The target was heat shock protein Hsp15 from Paracoccus.

Target sequence: MSETAETLRLDKWLFFARFFKSRGVAAERIERGGIRLNGQPCRKPGRAIRPGDLIVISAFGHLRCIRVTALPERRGPASEARESYEILDDGAAQKSG

Starting nanobody sequence: EVKLVESGGGLVQPGGSLRLSCAASGSDSNLFIMGWYRQTPGKQRDLVADITRKKRRYYGDSVKGRFTISRDNTKNTVYLQMNSLKPEDTAVYYCYGISSLAGFYWGQGTQVTVSS

Modelled complex:
Amino acid sequence: MSETAETLRLDKWLFFARFFKSRGVAAERIERGGIRLNGQPCRKPGRAIRPGDLIVISAFGHLRCIRVTALPERRGPASEARESYEILDDGAAQKSG
Amino acid sequence: EVKLVESGGGLVQPGGSLRLSCAASGSDSNLFIMGWYRQTPGKQRDLVADITRKKRRYYGDSVKGRFTISRDNTKNTVYLQMNSLKPEDTAVYYCYGISSLAGFYWGQGTQVTVSS
């Protein structure tokens, strides 16, 4: 069966996956900079993303590199949100020596 | 700062193979992800494959099953084995990597041409 090329707006995805507490906060963060999509700075909250995309987020002095693995239809519980992405940077890169 | 140097591109007949290498050097060359994008004229760069420092691999759909990515962390080098090459694989292949300091680095690109 042919595949449908589904996408989701970056601001919605960040909110549904629980990287930001609201869609408005996500949109403001995107517009102010600090988000890279597939290696390019992205300031468009409506930028379409799809599974396989690589997103780099700066937050609270830390950097998070994530792979989009799913496009959720809603902001569900945290366990559901974690199924939408894979953390690639391990988080441990921020610890001191 | 990090410098990425690609090698291994060239001209090959359909069905042939090539192996790309990309070596990272510099003050923060311990990259947590390395890989390749490719670009044909007039199109955006497409993800080909990447691999984390912990050897977790990802492949684009058009190359899955034909290309294999690997890395040698002691040499800060990533390799792309490209088998069963098709004319559609013709592109400039750009190495990329991401450092722990949020630096996103690109190589200068290497041309791969698959033609009779």
């Amino acid at each position: 069966m042919s595949e449908t090329a589904e996408t989701l707006r970056l601001d919605k995805w960040l909110f549904f996956a629980r990287f930001f507490k609201s869609r408005g906060v996500a949109a403001e963060r995107i517009e102010r900079g600090g988000i890279r999509l597939n290696g390019q700075p992205c300031r468009k909250p409506g930028r379409a993303i799809r599974p396989g995309d690589l997103i780099v987020i700066s937050a609270f002095g830390h950097l998070r590199c994530i792979r989009v693995t799913a496009l959720p239809e809603r902001r569900g519980p945290a366990s559901e949100a974690r199924e939408s992405y894979e953390i690639l940077d391990d988080g441990a890169a921020q610890k001191s020596g | 700062e990090v410098k990425l140097v690609e090698s291994g591109g060239g001209l090959v007949q359909p069905g042939g193979s090539l192996r790309l290498s990309c070596a990272a050097s510099g003050s923060d060359s311990n990259l947590f992800i390395m890989g390749w994008y490719r670009q044909t004229p007039g199109k955006q760069r497409d993800l080909v494959a990447d691999i984390t420092r912990k050897k977790r691999r990802y492949y684009g759909d058009s190359v899955k099953g034909r290309f294999t990515i690997s890395r040698d962390n002691t040499k800060n080098t990533v390799y792309l084995q490209m088998n069963s090459l098709k004319p559609e694989d013709t592109a400039v292949y750009y190495c990329y990597g991401i450092s722990s300091l949020a630096g996103f680095y690109w190589g200068q690109g290497t041309q791969v041409t698959v033609s009779s």

All structures and outcomes here were predicted by computer, and none was checked by experiment.

## Mutant 1: R56H, Y96M, F104Q

The R56H, Y96M and F104Q mutant's predicted affinity was lower than that of the starting nanobody, which remained the parent sequence. In the binder's CDR2, H56 lost the salt bridge that arginine had made with target E86. In CDR3, M96 let go of target L54, and Q104 kept only G39 of phenylalanine's target partners R36, G39 and L54. Losing a charge pair and two aromatic rings probably outweighed a new contact between binder I33 and target C65.

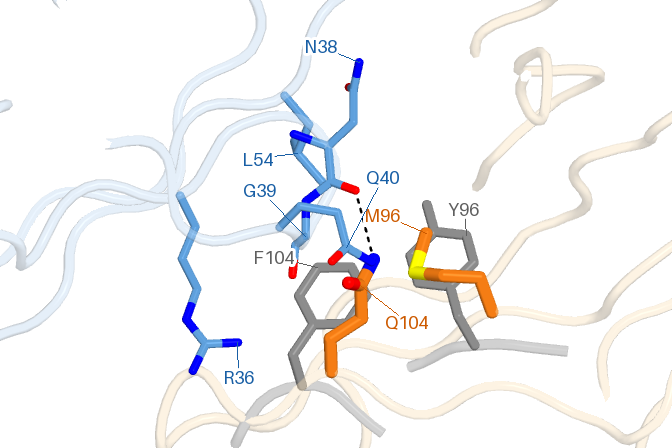
F104Q and Y96M near target R36, G39 and L54, with old side chains in gray, new ones in orange and target residues in blue. Each close-up shows one of several predicted models, with close polar atoms joined by dashes; the discussion ignores those that don't recur across predictions.

## Mutant 2: Y58W, F104W

As far as predicted binding went, Y58W with F104W was beneficial. In CDR2, W58 lay against target G52 and R67, as tyrosine had. Binder W104 kept target G39 and L54 while trading R36 for N38 and V56. Framework L47 also reached target N38, although binder T52 eased off target L88. The larger rings may have covered these patches more fully, but neither was tested alone. Both swaps entered the parent sequence.

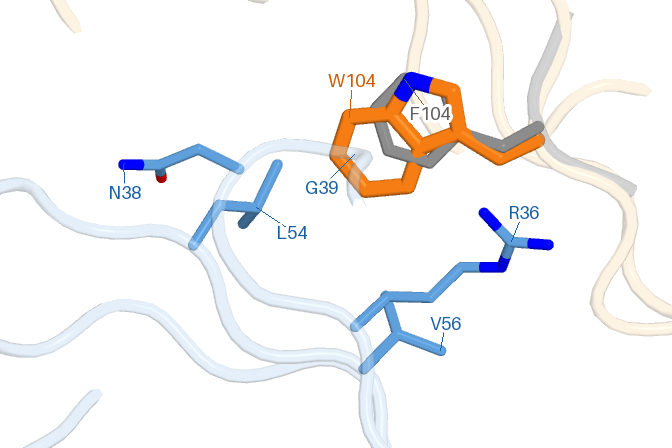
F104W with target R36, N38, G39, L54 and V56.

## Mutant 3: F32Y, T52K, S100A

With F32Y, T52K and S100A, the binder was predicted to grip the target far worse. In the parent sequence, F32 of CDR1 sat against target L63, C65, L88 and D89, while binder T52 and S100 only grazed the surface. The mutant could not be placed reliably, so no new contacts explained the drop. It was set aside.

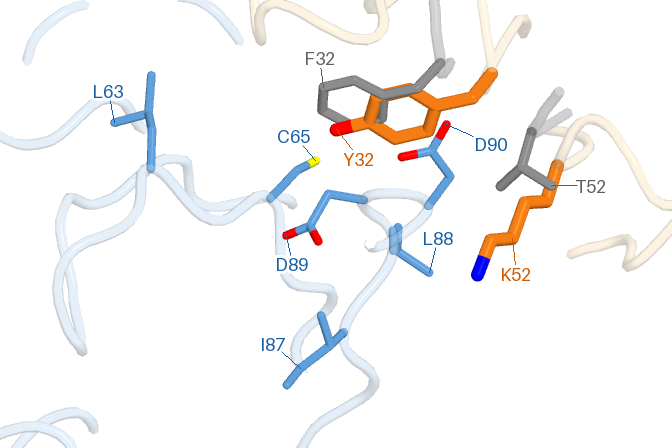
F32Y and T52K near target L63, C65, L88 and D89.

## Mutant 4: T52K, K54N, A102N

With T52K, K54N and A102N in place, the modelled binder appeared to outbind the parent sequence. Binder K52 rested on target L88, which threonine had only brushed, perhaps because lysine's long hydrocarbon stem could reach the leucine. Binder N54 gave up a faint contact with target D90, and position 102 had no lasting partner before or after. All three swaps were carried forward, their separate effects unknown.

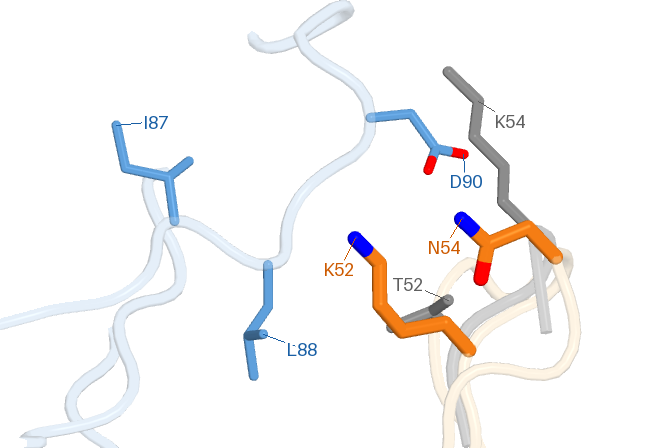
T52K and K54N beside target I87, L88 and D90.

## Mutant 5: F32I, D50N, Y96I

The F32I, D50N and Y96I mutant probably bound far less strongly, going by the prediction, and was dropped. It removed the binder's rings from the target's C65 and L88 patch and from target L54. It also neutralized D50, the CDR2 partner of target R67. No dependable complex emerged, and any of these losses could have been responsible.

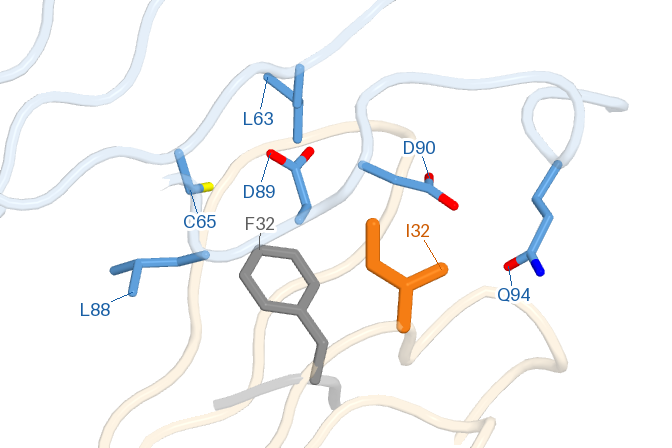
F32I with target L63, C65, L88 and D89.

## Mutant 6: R53L, S99Y

The pair R53L and S99Y impaired predicted binding. Leucine could not keep the salt bridge from binder R53 to target D90, and Y99 in CDR3 found no stable partner where serine had skimmed target L63. Binder L101 gained target L63, R64 and C65, but binder F32 left L63, and both F32 and K52 left target L88. The exchange was apparently a poor one, and the parent sequence stood.

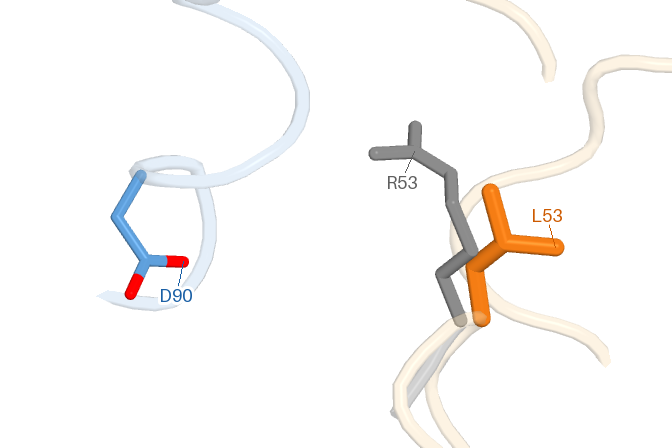
R53L beside target D90.

## Mutant 7: F32K, K52M, W58L

The F32K, K52M and W58L mutant's computed affinity was far below that of the parent sequence, and it was discarded. The binder shifted, with K32 making a hydrogen bond to the backbone of target L88 in place of phenylalanine's broad packing. Binder M52 and L58 kept their positions' old partners. In the framework, Y37 gained target N38, while R45 and L47 lost target Q40 and N38, respectively. Removing the rings at 32 and 58 was a plausible cause.

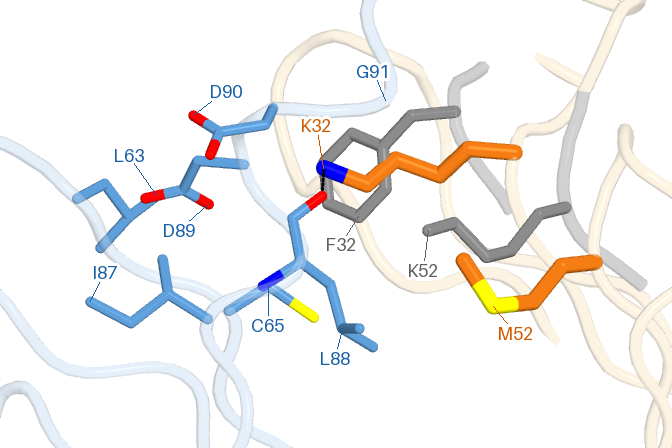
F32K and K52M near target L63, C65, L88 and D89.

## Mutant 8: F32G, W58R, I98E

For predicted binding, F32G, W58R and I98E were highly detrimental, and none was kept. With no trustworthy placement, the reasons could only be inferred. Glycine removed the side chain at binder position 32, and arginine at 58 would have faced the like charge of target R67. Glutamate put a charge where binder I98 had lightly met the nonpolar target residues L54, V56 and C65.

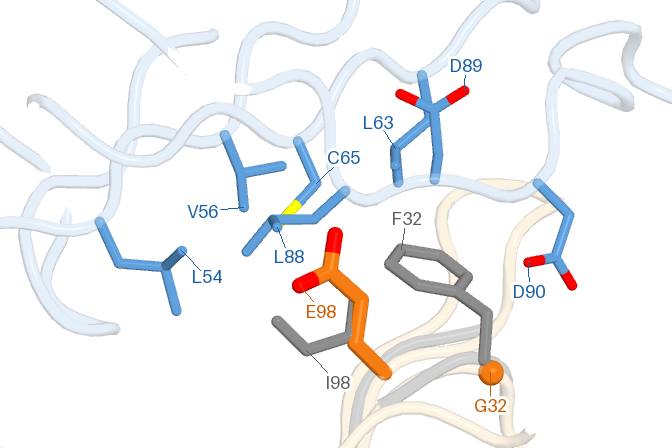
F32G and I98E laid onto the parent's pose, near target L54, V56, C65 and L88.

## Mutant 9: F32Y, I33L, S100A

With F32Y, I33L and S100A, the binder was predicted to grip the target better, and it became the parent sequence. Binder Y32 kept target L88 and D89, left L63 and C65, and added A92. Binder L33 only brushed target L54 and L88, where isoleucine had pressed on L88, and position 100 moved its faint contact from target L63 to A92. Binder K52 lost its packing on L88, but N102 now lay against target L63 and hydrogen-bonded to its backbone, possibly helping.

This design contained all three swaps of mutant 3, now alongside I33L, K54N and A102N. Their effect evidently depended on the surrounding sequence.

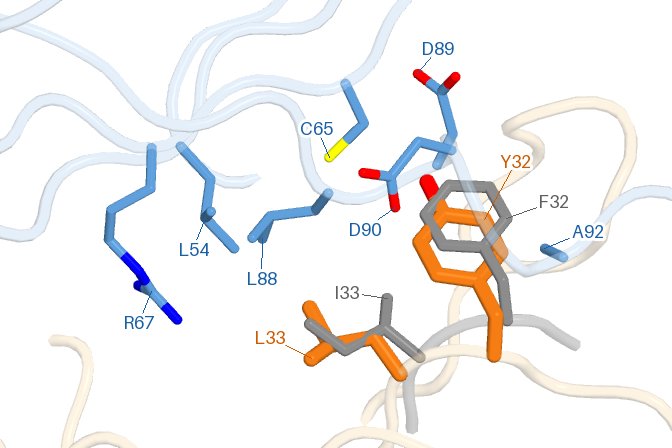
F32Y and I33L with target L54, C65, L88, D89 and A92.

## Mutant 10: R56K, R57A, L101R

With R56K, R57A and L101R in place, the binder appeared to roughly match the parent sequence in predicted affinity. Binder K56 preserved the salt bridge to target E86, suggesting that either positive side chain could serve. Binder position 57 had no lasting contact either way, and 101 still only grazed target L63. Binder K52 gained a bridge to E86, while framework Q44 lost its hydrogen bond to target R47. The swaps were not adopted.

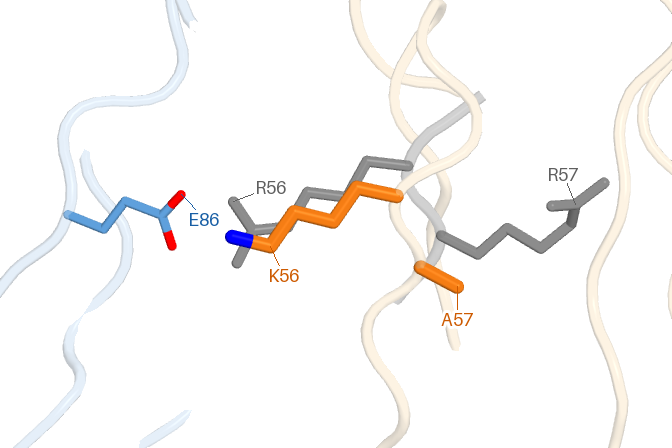
R56K and R57A near target E86.

## Mutant 11: Y32F, L33K, I98V

The Y32F, L33K and I98V mutant was expected to bind far less strongly, and it was left behind without a reliable bound structure. Phenylalanine had served at binder position 32 before, and valine only shortened the lightly engaged I98. Suspicion therefore fell on L33K, which would have set a charge beside target L54 and L88, although no mutant isolated it.

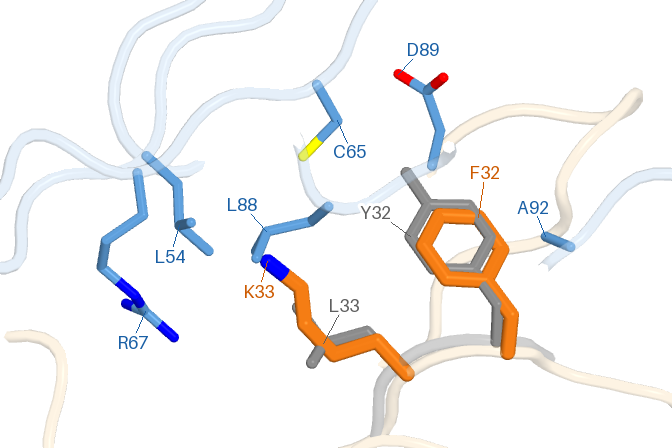
Y32F and L33K laid onto the parent's pose, near target L54, L88, D89 and A92.

## Mutant 12: D50A, W58Q, W104A

Together, D50A, W58Q and W104A severely impaired predicted binding and were rejected. Binder D50 and W58 had both engaged target R67, one by charge and one by packing, while W104 had covered target N38, G39 and L54. The smaller replacements presumably could do little of this, though the mutant's placement was too uncertain to show it.

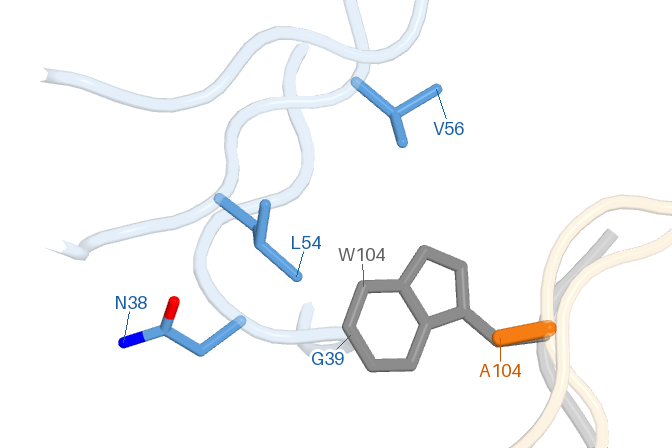
W104A laid onto the parent's pose, with target N38, G39, L54 and V56.

## Mutant 13: Y32R, I98M, W104L

The Y32R, I98M and W104L mutant's modelled affinity seemed far lower than that of the parent sequence, which stayed in place. Binder Y32 had lain on target L88, D89 and A92, and W104 on target N38, G39 and L54, while I98 made only glancing contacts. No clear binding arrangement emerged. Arginine and leucine may have been poor substitutes for broad, rigid rings.

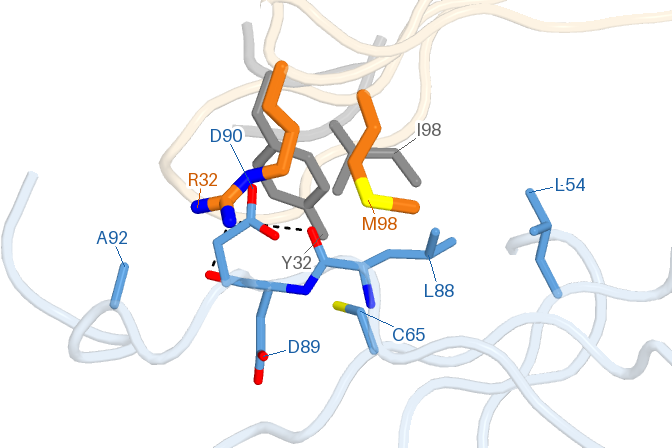
Y32R and I98M near target L54, C65, L88, D89 and A92.

## Mutant 14: D28I, D50N, Y96V

As far as computed binding went, D28I, D50N and Y96V were strongly detrimental, gave no credible complex and were not retained. Binder D28 had no regular target partner. The likelier causes echoed mutant 5: asparagine lacked the charge to pair with target R67, and valine lacked tyrosine's reach toward target L54.

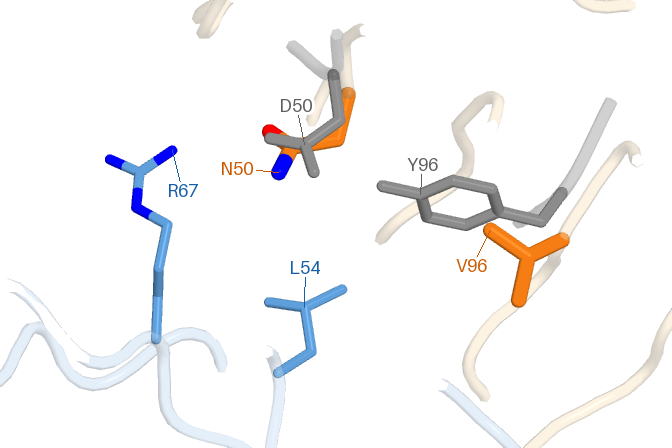
D50N and Y96V beside target L54 and R67.

## Mutant 15: N30Q, Y96L, N102K

With N30Q, Y96L and N102K, the binder was predicted to grip far worse, so the parent sequence was kept. Binder Q30 lost a faint contact with target Q94, L96 merely skimmed target L54, and K102 lost both the packing and the backbone hydrogen bond at target L63. The binder also moved: framework Y37 met target N38 and L54, while R45 and L47 lost contacts around target N38 and Q40. Weaker anchoring by CDR3 may have allowed the shift.

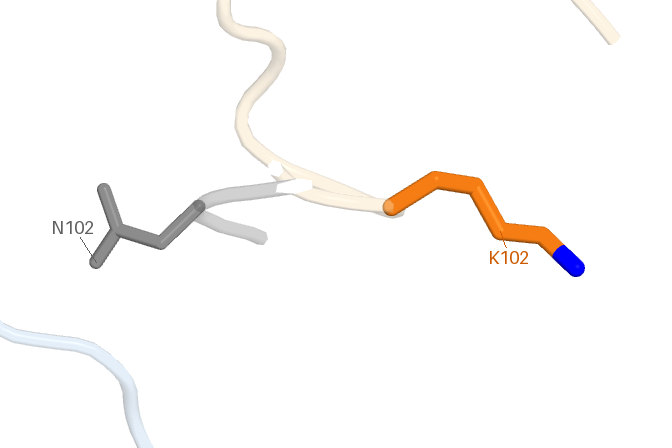
N102K, with the old binder laid onto the new pose and no target residue close enough to draw.

## Mutant 16: N30P, L33T, A100F

With N30P, L33T and A100F in place, the modelled binder appeared to underperform the parent sequence by a wide margin and was passed over. It settled differently, with P30 off the target, T33 hydrogen-bonded to the backbone of target L88, and F100 just touching target L63 and D90. Binder Y32 gained target D90 and K52 gained target E86, but N102 lost target L63 and Q44 lost its hydrogen bond to target R47. The new contacts apparently did not repay the rearrangement.

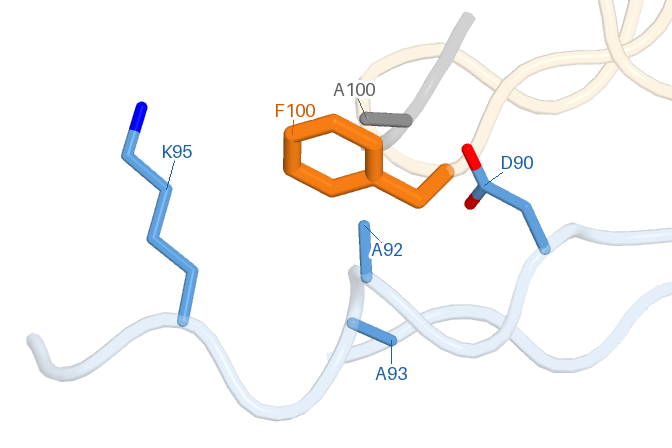
A100F near target D90, A92, A93 and K95.

## Mutant 17: N30K, R56K, Y96L

The N30K, R56K and Y96L mutant was predicted to bind far less strongly and was not taken forward. Binder K30 found no partner, K56 still paired with target E86, and L96 again only skimmed target L54. Binder L47, K52 and W58 gained contacts, but framework Q44 and R45 lost links to target R47, N38 and Q40. Since R56K had been tolerated in mutant 10, the swaps at 96 and 30 were the likelier causes.

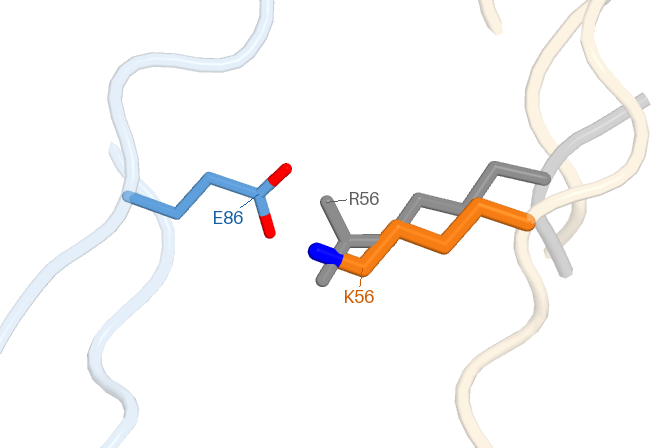
R56K beside target E86.

## What the predictions favored

The best design came from mutant 9 and was predicted to bind far better than the start, with moderate confidence in its interface. It carried F32Y, I33L, T52K, K54N, Y58W, S100A, A102N and F104W.

Final sequence: EVKLVESGGGLVQPGGSLRLSCAASGSDSNLYLMGWYRQTPGKQRDLVADIKRNKRRWYGDSVKGRFTISRDNTKNTVYLQMNSLKPEDTAVYYCYGISALNGWYWGQGTQVTVSS

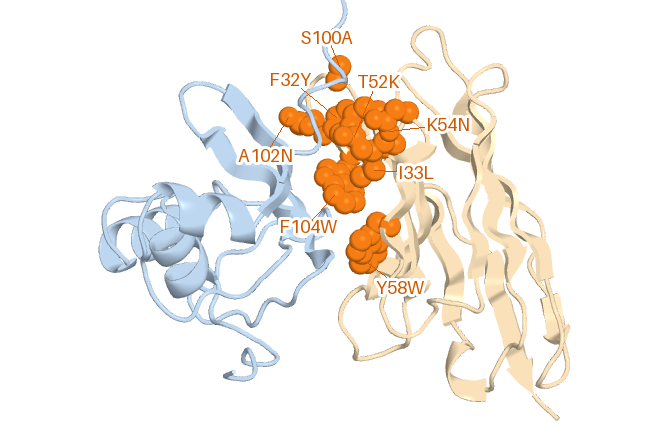
The final complex, with the target in pale blue, the binder in pale orange and side chains that differ from the start as orange spheres.

The predictions favored aromatic side chains at four binder positions: tyrosine or phenylalanine at 32 against target L88 and D89, tryptophan at 58 against G52 and R67, tyrosine at 96 against L54, and tryptophan at 104 against N38, G39 and L54. They also favored complementary charges, with aspartate at binder position 50 for target R67 and arginine or lysine at 56 for target E86. Binder N102 added a hydrogen bond to the backbone of target L63, while framework Q44, R45 and L47 together held target R47, N38, Q40 and L54.

Every mutant that replaced one of the four rings with a nonaromatic residue, or removed the charge at 50, fared worse. Charged or polar swaps at binder positions 33 and 98, beside the target's nonpolar patch, also appeared only in poorer designs. Because swaps always came in groups, these lessons remained inferences, but the predictions favored keeping the rings and charge pairs and leaving 33 and 98 hydrophobic.